Student: The binder covers a surface of helices and loops on a bacterial 5'-deoxynucleotidase, where charged side chains lie beside aromatic ones.

The target reads: MSSTLTGRLAFLREAEKLKDVLRSAHTSSGRTESTAEHSWRLCLMAIVFADQLPALDMLKVLKLCVIHDLGEALHGDIPAVSQAAHPDKSEQERADLLELTRSLDPGLQSEILALWEEYEHASSDEALAVKALDKLETLLQHTQGANPADFDYTFNLDYGRKYTSTNPLFQALRALIDEDTRRLVANEP

The starting 64-residue minibinder reads: SRRAYIRRRFGKHIDEFIESGLTPNKFIKKLSKKYGRKIFIDGDDPDNYFNLLAVLQQIDAALQ

Structure prediction before any mutation:
């Protein structure tokens, strides 16, 4: 009992680092957003649009939103001399998540890893929806942010199209956000 | 993490950035021009562009 609680608190202390992991996007006040803040608004978007996603398990959707970037809490400052042949991108992310969750009781660790696997491989309708919402949240933030004057909005127009084209809701949201992106592209010097 | 992957995959380019005197946005634009947008793509997902930009911004802030 107490060792389980101690391990879970240790995990939560480590996961706090996600608040310090900064993304490329800025808020409308000019501050660089954190990965924790991105994940929070991703959850909010899922709630706001839930009534138009009635086939999905919304508890699963929210779990996927919360855990999808959890492995980003750890930095990749592993000395090259200590590394064997490194795995591909997904295997590296899985290894980082295993390290982050090392203090959890095995049942909870397994549940979090399974959710991450589901998200990473887009292996459910819930995971596909979270992939789409994640891209939409990113694009939305770029259109709102007080970004550096030299920020290049042209990359946004192709970003994440694979996922945002899969559902009429996401297509409609993408179209509205892209309208704002195109205005920003037109205003580039 | 994705940051760990980015530092490994783009390590040489990050070193070039540090010496370049360019802003993160000017450098990533230069990189895109030189190698094409495909340099930022793993499979069909172009997430590397924004992940690299985030890393460059972190480094730039530390150099202040």
């Amino acid at each position: 009992m107490s060792s389980t609680l101690t391990g879970r608190l240790a995990f939560l202390r480590e996961a706090e680092k996600l608040k310090d992991v900064l993304r490329s996007a800025h808020t409308s006040s000019g501050r660089t957003e954190s990965t924790a803040e991105h994940s929070w608004r991703l959850c909010l978007m899922a709630i706001v649009f839930a009534d138009q996603l009635p086939a999905l398990d919304m508890l699963k959707v929210l779990k996927l939103c919360v855990i999808h970037d959890l492995g980003e809490a750890l930095h990749g400052d592993i000395p090259a001399v200590s590394q064997a042949a490194h795995p591909d991108k997904s295997e590296q992310e899985r290894a980082d998540l295993l390290e982050l969750t090392r203090s959890l009781d095995p049942g909870l660790q397994s549940e979090i890893l399974a959710l991450w696997e589901e998200y990473e491989h887009a292996s459910s309708d819930e995971a596909l929806a979270v992939k789409a919402l994640d891209k939409l949240e990113t694009l939305l933030q770029h259109t709102q942010g007080a970004n550096p004057a030299d920020f290049d909005y042209t990359f946004n127009l192709d970003y994440g199209r694979k996922y945002t084209s899969t559902n009429p809701l996401f297509q409609a949201l993408r179209a509205l956000i892209d309208e704002d992106t195109r205005r920003l592209v037109a205003n580039e010097p | 993490s994705r940051r760990a992957y980015i530092r490994r995959r783009f390590g040489k380019h990050i070193d070039e950035f540090i010496e370049s005197g360019l802003t993160p946005n000017k450098f990533i634009k230069k990189l895109s021009k030189k190698y094409g947008r495909k340099i930022f793509i793993d499979g069909d997902d172009p997430d590397n562009y924004f992940n690299l930009l985030a890393v460059l911004q972190q480094i730039d802030a530390a150099l202040q």

How are its variants judged?

Tutor: Each is compared with the reference, the best design so far. All structures and outcomes here come from computation, not from experiment.

Student: Is the binder's A4I/L53F variant worth pursuing?

Tutor: No, it is predicted to bind far worse. In the reference, Ala4 in helix 1 touches target Gly76, and Leu53 in helix 3 rests against target Ser24 and Phe151. The variant cannot be placed reliably. Crowding is possible, but neither substitution can be blamed alone.

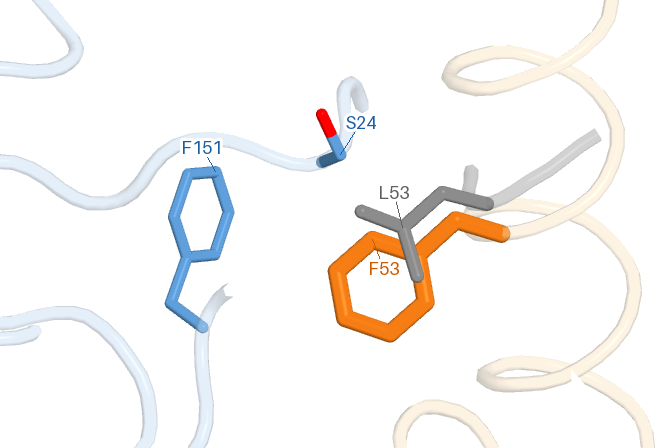
L53F, with the old side chain gray, the new one orange, and target Ser24 and Phe151 blue. The close-ups each come from a single predicted structure, whose polar contacts are dashed; the text follows the consensus of the predictions, so the two can differ.

Student: Would S32Y/N51D outcompete the reference?

Tutor: Plausibly yes: predicted binding improves, making this the new reference. Neither original residue has a steady target contact. Now Tyr32 in helix 2 reaches target Phe155, while Asp51 in helix 3 grazes target Lys89. Added aromatic packing may explain the gain, though the substitutions aren't tested separately.

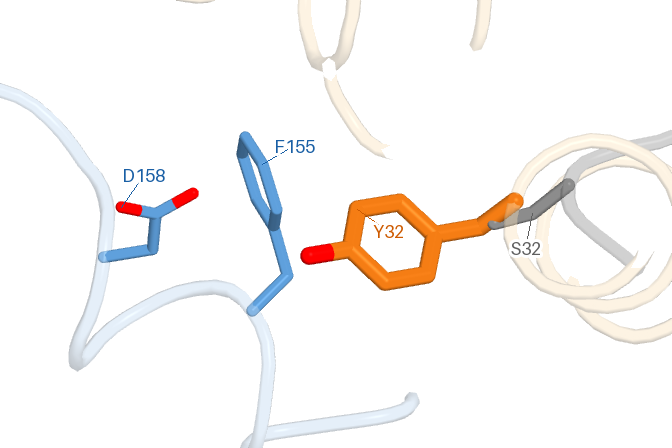
S32Y with target Phe155 and Asp158.

Student: Following N25R/D45Q, how does the binder compare?

Tutor: Its modelled binding is far worse. In helix 2, Arg25 still touches target Asp150 but lacks asparagine's hydrogen bond to it. Loop residue 45 trades a hydrogen bond to the target's Gly160 backbone for contact with Lys162 and Tyr163. Binder Asp47 also loses its salt bridge to target Lys135. Any of these losses could contribute.

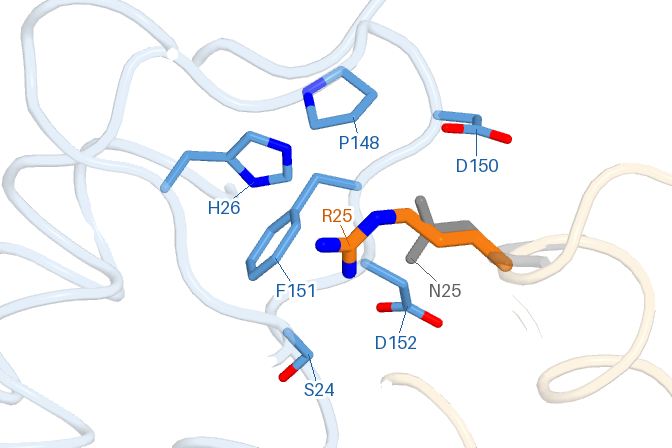
N25R with target Pro148, Asp150 and Phe151.

Student: What consequence does F50I/L53I have for binding?

Tutor: Binding is predicted to become much weaker. Phe50 in helix 3 nestles among target Thr138, His142, Phe155 and Tyr159; isoleucine loses Thr138 and Phe155 while gaining Asn156. Binder Ile53 no longer reaches target Phe151, and the binder shifts. These beta-branched side chains probably fill the aromatic surface less well.

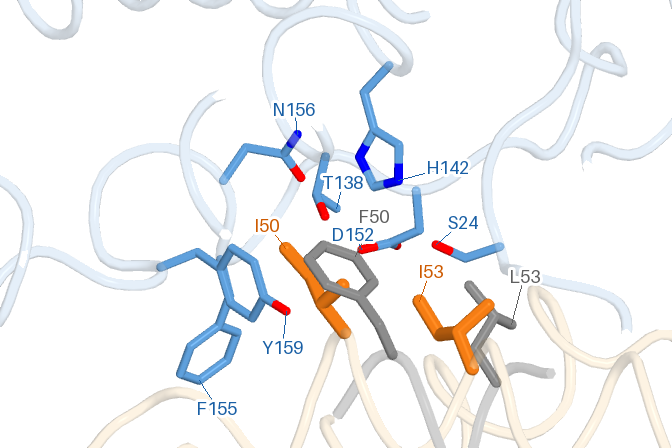
F50I/L53I with target Ser24, Thr138, His142, Phe155 and Tyr159.

Student: What does A54T do to affinity?

Tutor: It lowers predicted affinity. Ala54 in helix 3 sits against target Arg23 and Ser24. Threonine adds a hydrogen bond to that serine's backbone, but binder Phe50 loses touch with target Thr138. The extra bulk may disturb how the helix sits.

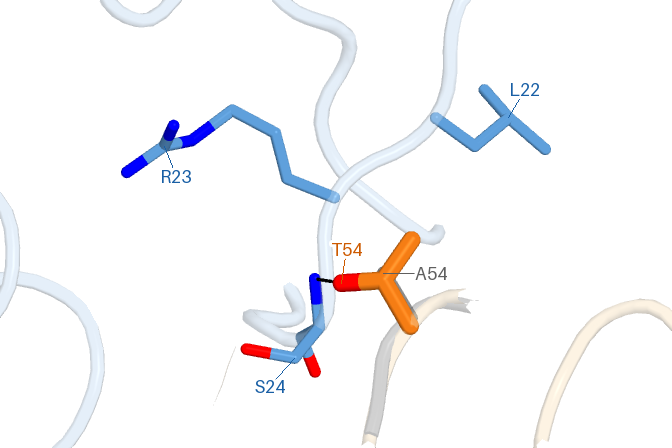
A54T with target Leu22, Arg23 and Ser24.

Student: I only have budget for variants that improve binding. Does Y49A qualify?

Tutor: It doesn't; computed binding goes down. Tyr49 in helix 3 lies against target Phe155. Alanine keeps a contact there, but a methyl group presumably covers the ring less well than tyrosine does.

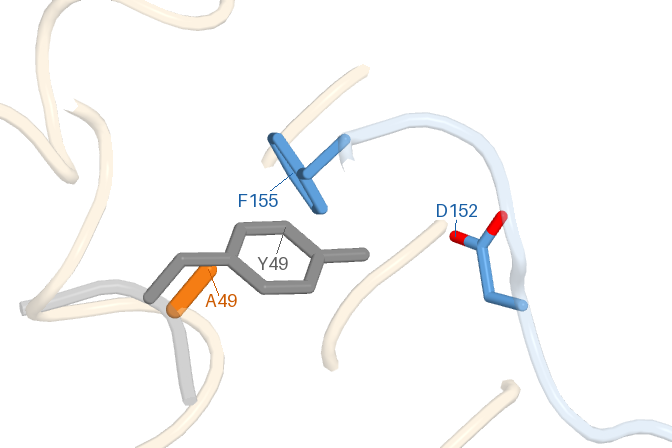
Y49A with target Asp152 and Phe155.

Student: Is N25S worth pursuing?

Tutor: Not for binding, which is predicted to stay about the same, so Asn25 remains. Serine gives up contact with target Phe151 but keeps the hydrogen bond to Asp150, suggesting that this bond matters more.

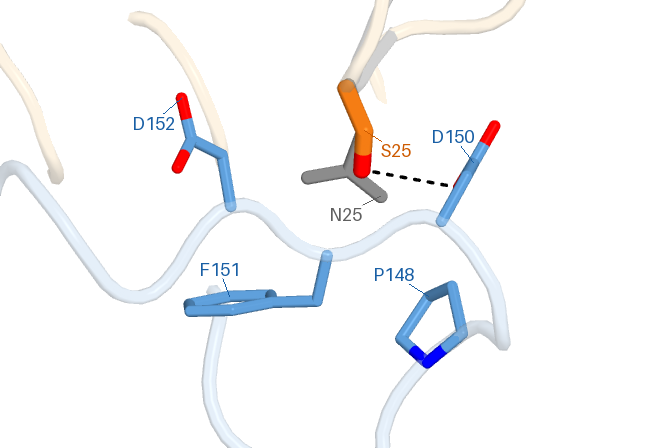
N25S with target Asp150 and Phe151.

Student: Would R37I/L52F outcompete the reference?

Tutor: No, it is expected to lose. Loop residue Arg37 forms a salt bridge with target Asp158, whereas isoleucine leans on target Phe155. Position 52 in helix 3 has no steady target contact either way. The cost could come from the lost charge or from phenylalanine's effect within the binder.

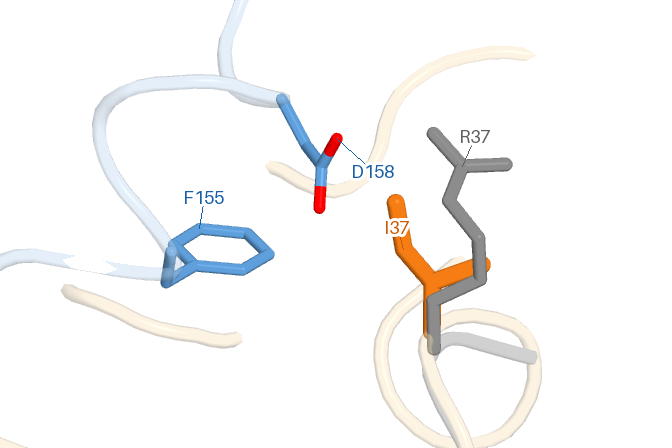
R37I with target Phe155 and Asp158.

Student: Following N25M/L53H, how does binding compare?

Tutor: It is predicted to be worse. Binder Met25 lies along target Asp150, Phe151 and Asp152 without the Asp150 hydrogen bond. Binder His53 keeps leucine's partners and adds a hydrogen bond to target Ser24, but binder Ala54 and Gln57 lose that serine. The new bond apparently cannot offset the losses.

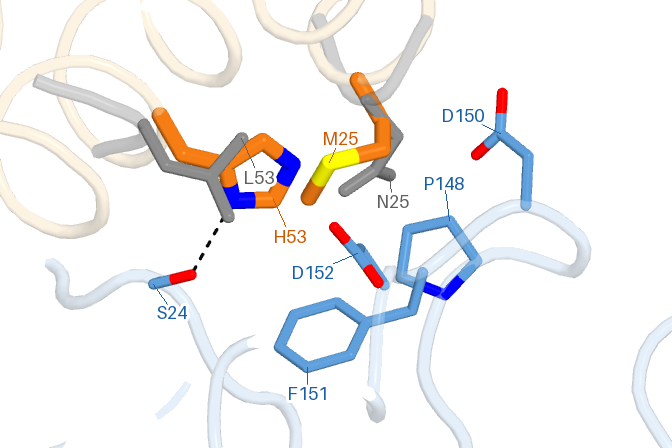
N25M/L53H with target Ser24, Asp150, Phe151 and Asp152.

Student: What consequence does N25R alone have?

Tutor: Predicted binding becomes much weaker, with no dependable bound arrangement. This substitution therefore does harm even without D45Q. Although target Asp150 offers an opposite charge, the site seems to prefer a short hydrogen-bonding partner to a long arginine.

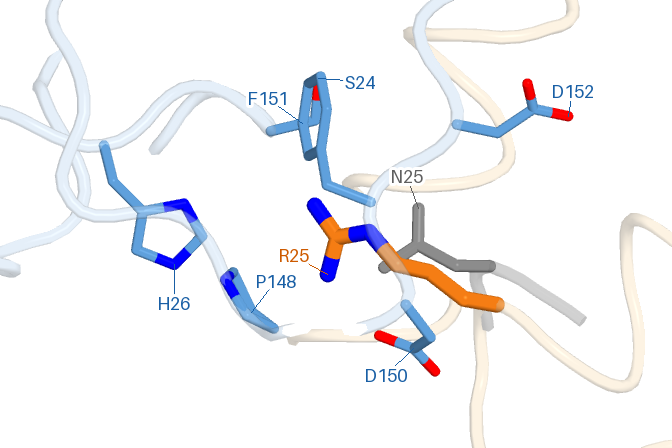
N25R with target Asp150, Phe151 and Asp152.

Student: What does R8W do to affinity?

Tutor: It lowers modelled affinity. Arg8 in helix 1 forms hydrogen bonds with target Gln92 and the Pro87 backbone. Tryptophan rests on target His86 and Pro87 but makes neither bond, so polar contacts appear more useful here than a large ring.

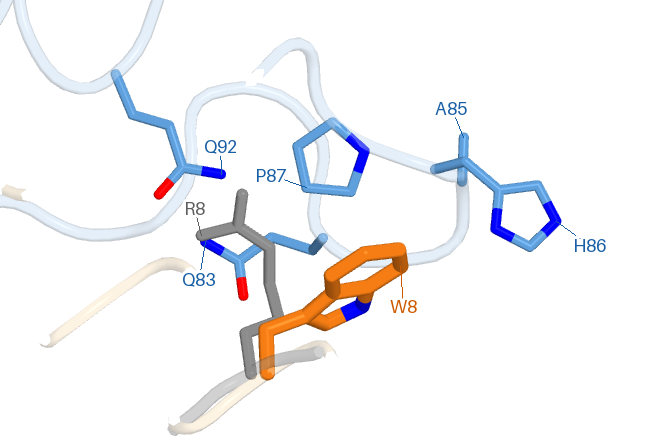
R8W with target His86, Pro87 and Gln92.

Student: Does S1T/D45Q qualify for my budget?

Tutor: It doesn't; predicted binding is essentially flat, and the reference stays. At the binder's N-terminus, threonine retains serine's contact with target Glu72 and its backbone hydrogen bond to target Asp96. Binder Gln45 loses the bond to target Gly160 and only brushes Tyr163. That bond looks dispensable, unless the threonine compensates.

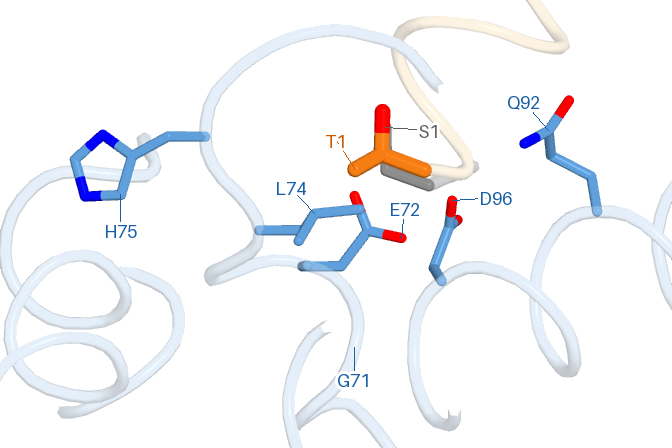
S1T with target Glu72 and Asp96.

Student: Is Y5F/L53E worth pursuing?

Tutor: No, it is computed to bind far worse, and its placement is too uncertain to read contacts. In the reference, Tyr5 in helix 1 lies against target Asp88 and Lys89. Phenylalanine removes its hydroxyl, while Glu53 puts a charge where leucine meets target Phe151. Burying that charge seems the likelier problem, but it isn't isolated.

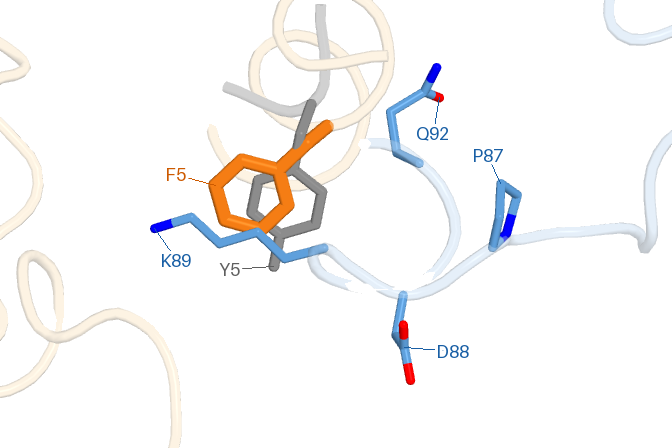
Y5F laid onto the reference pose, with target Asp88 and Lys89.

Student: Would A4K outcompete the reference?

Tutor: Plausibly not; they are predicted to be evenly matched, so Ala4 stays. It has no steady target contact in this reference. Lysine gains a salt bridge to target Asp96, a hydrogen bond to the Leu74 backbone and contact with Gln92. These contacts don't explain the lack of improvement.

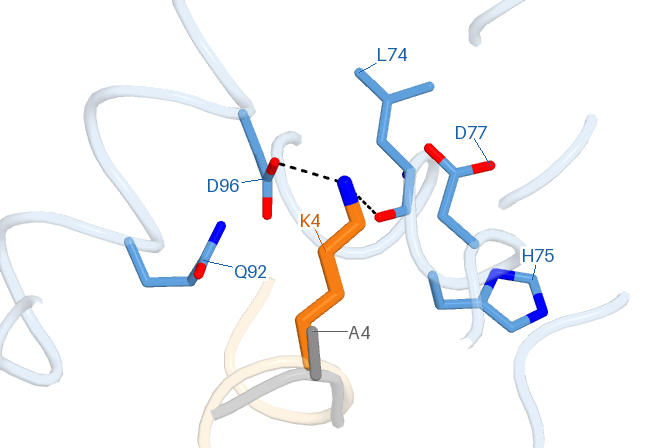
A4K with target Leu74, Gln92 and Asp96.

Student: Following S1Y/K29Y, how does the binder compare?

Tutor: It is predicted to bind far worse, and no trustworthy complex emerges. In the reference, Ser1 sits by target Glu72 and Asp96, and Lys29 in helix 2 touches target Asp152. A bulky ring might fit poorly at either acidic site.

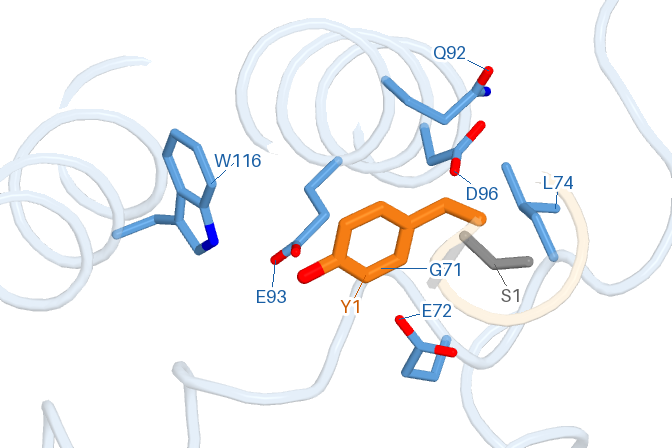
S1Y laid onto the reference pose, with target Glu72, Glu93 and Asp96.

Student: What consequence does P46D have for binding?

Tutor: Predicted binding becomes stronger, and this variant becomes the reference. Pro46, in the loop before helix 3, touches target Phe155. Aspartate instead meets target Tyr159 and forms a hydrogen bond with the Gly160 backbone. That bond, or a loop freed from proline's constraint, may account for the gain.

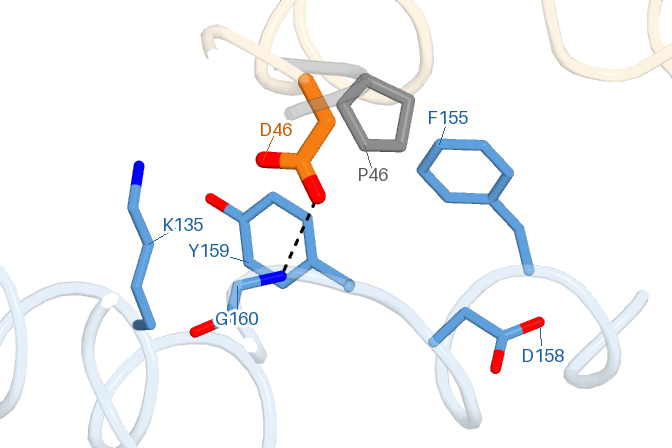
P46D with target Phe155, Tyr159 and Gly160.

Student: Which design is best overall?

Tutor: The one carrying S32Y/P46D/N51D, predicted to bind far better than the start, with a confidently modelled interface.

Its sequence is: SRRAYIRRRFGKHIDEFIESGLTPNKFIKKLYKKYGRKIFIDGDDDDNYFDLLAVLQQIDAALQ

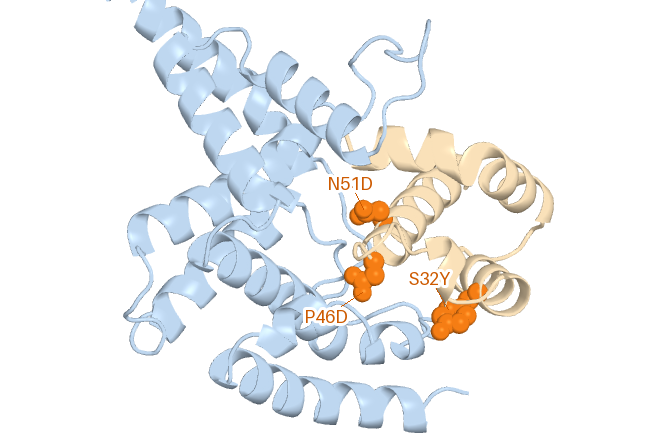
The final complex, with the target pale blue, the binder pale orange and the S32Y/P46D/N51D side chains as orange spheres.

Student: What does this target want from a binder?

Tutor: The predictions favor aromatic and hydrophobic cover for its exposed rings: binder Tyr32, Tyr49 and Phe50 around target Phe155, with Phe50 also reaching His142 and Tyr159, and binder Leu53 against target Phe151. Beside these, a small Ala54 suits target Arg23 and Ser24.

They also favor well-placed polar groups: asparagine or serine at binder position 25 for target Asp150, Arg8 for target Pro87 and Gln92, and Asp46 for the target's Gly160 backbone. Salt bridges join binder Arg2 to target Asp69 and Glu72, and binder Asp44 and Asp47 to target Lys162 and Lys135 respectively, though no substitution tests them directly.

They argue against arginine at binder position 25, tryptophan at 8, alanine at 49 and threonine at 54. Every variant replacing Leu53 also fares worse, though always with another substitution alongside. An extra hydrogen bond or salt bridge does not by itself ensure better predicted binding.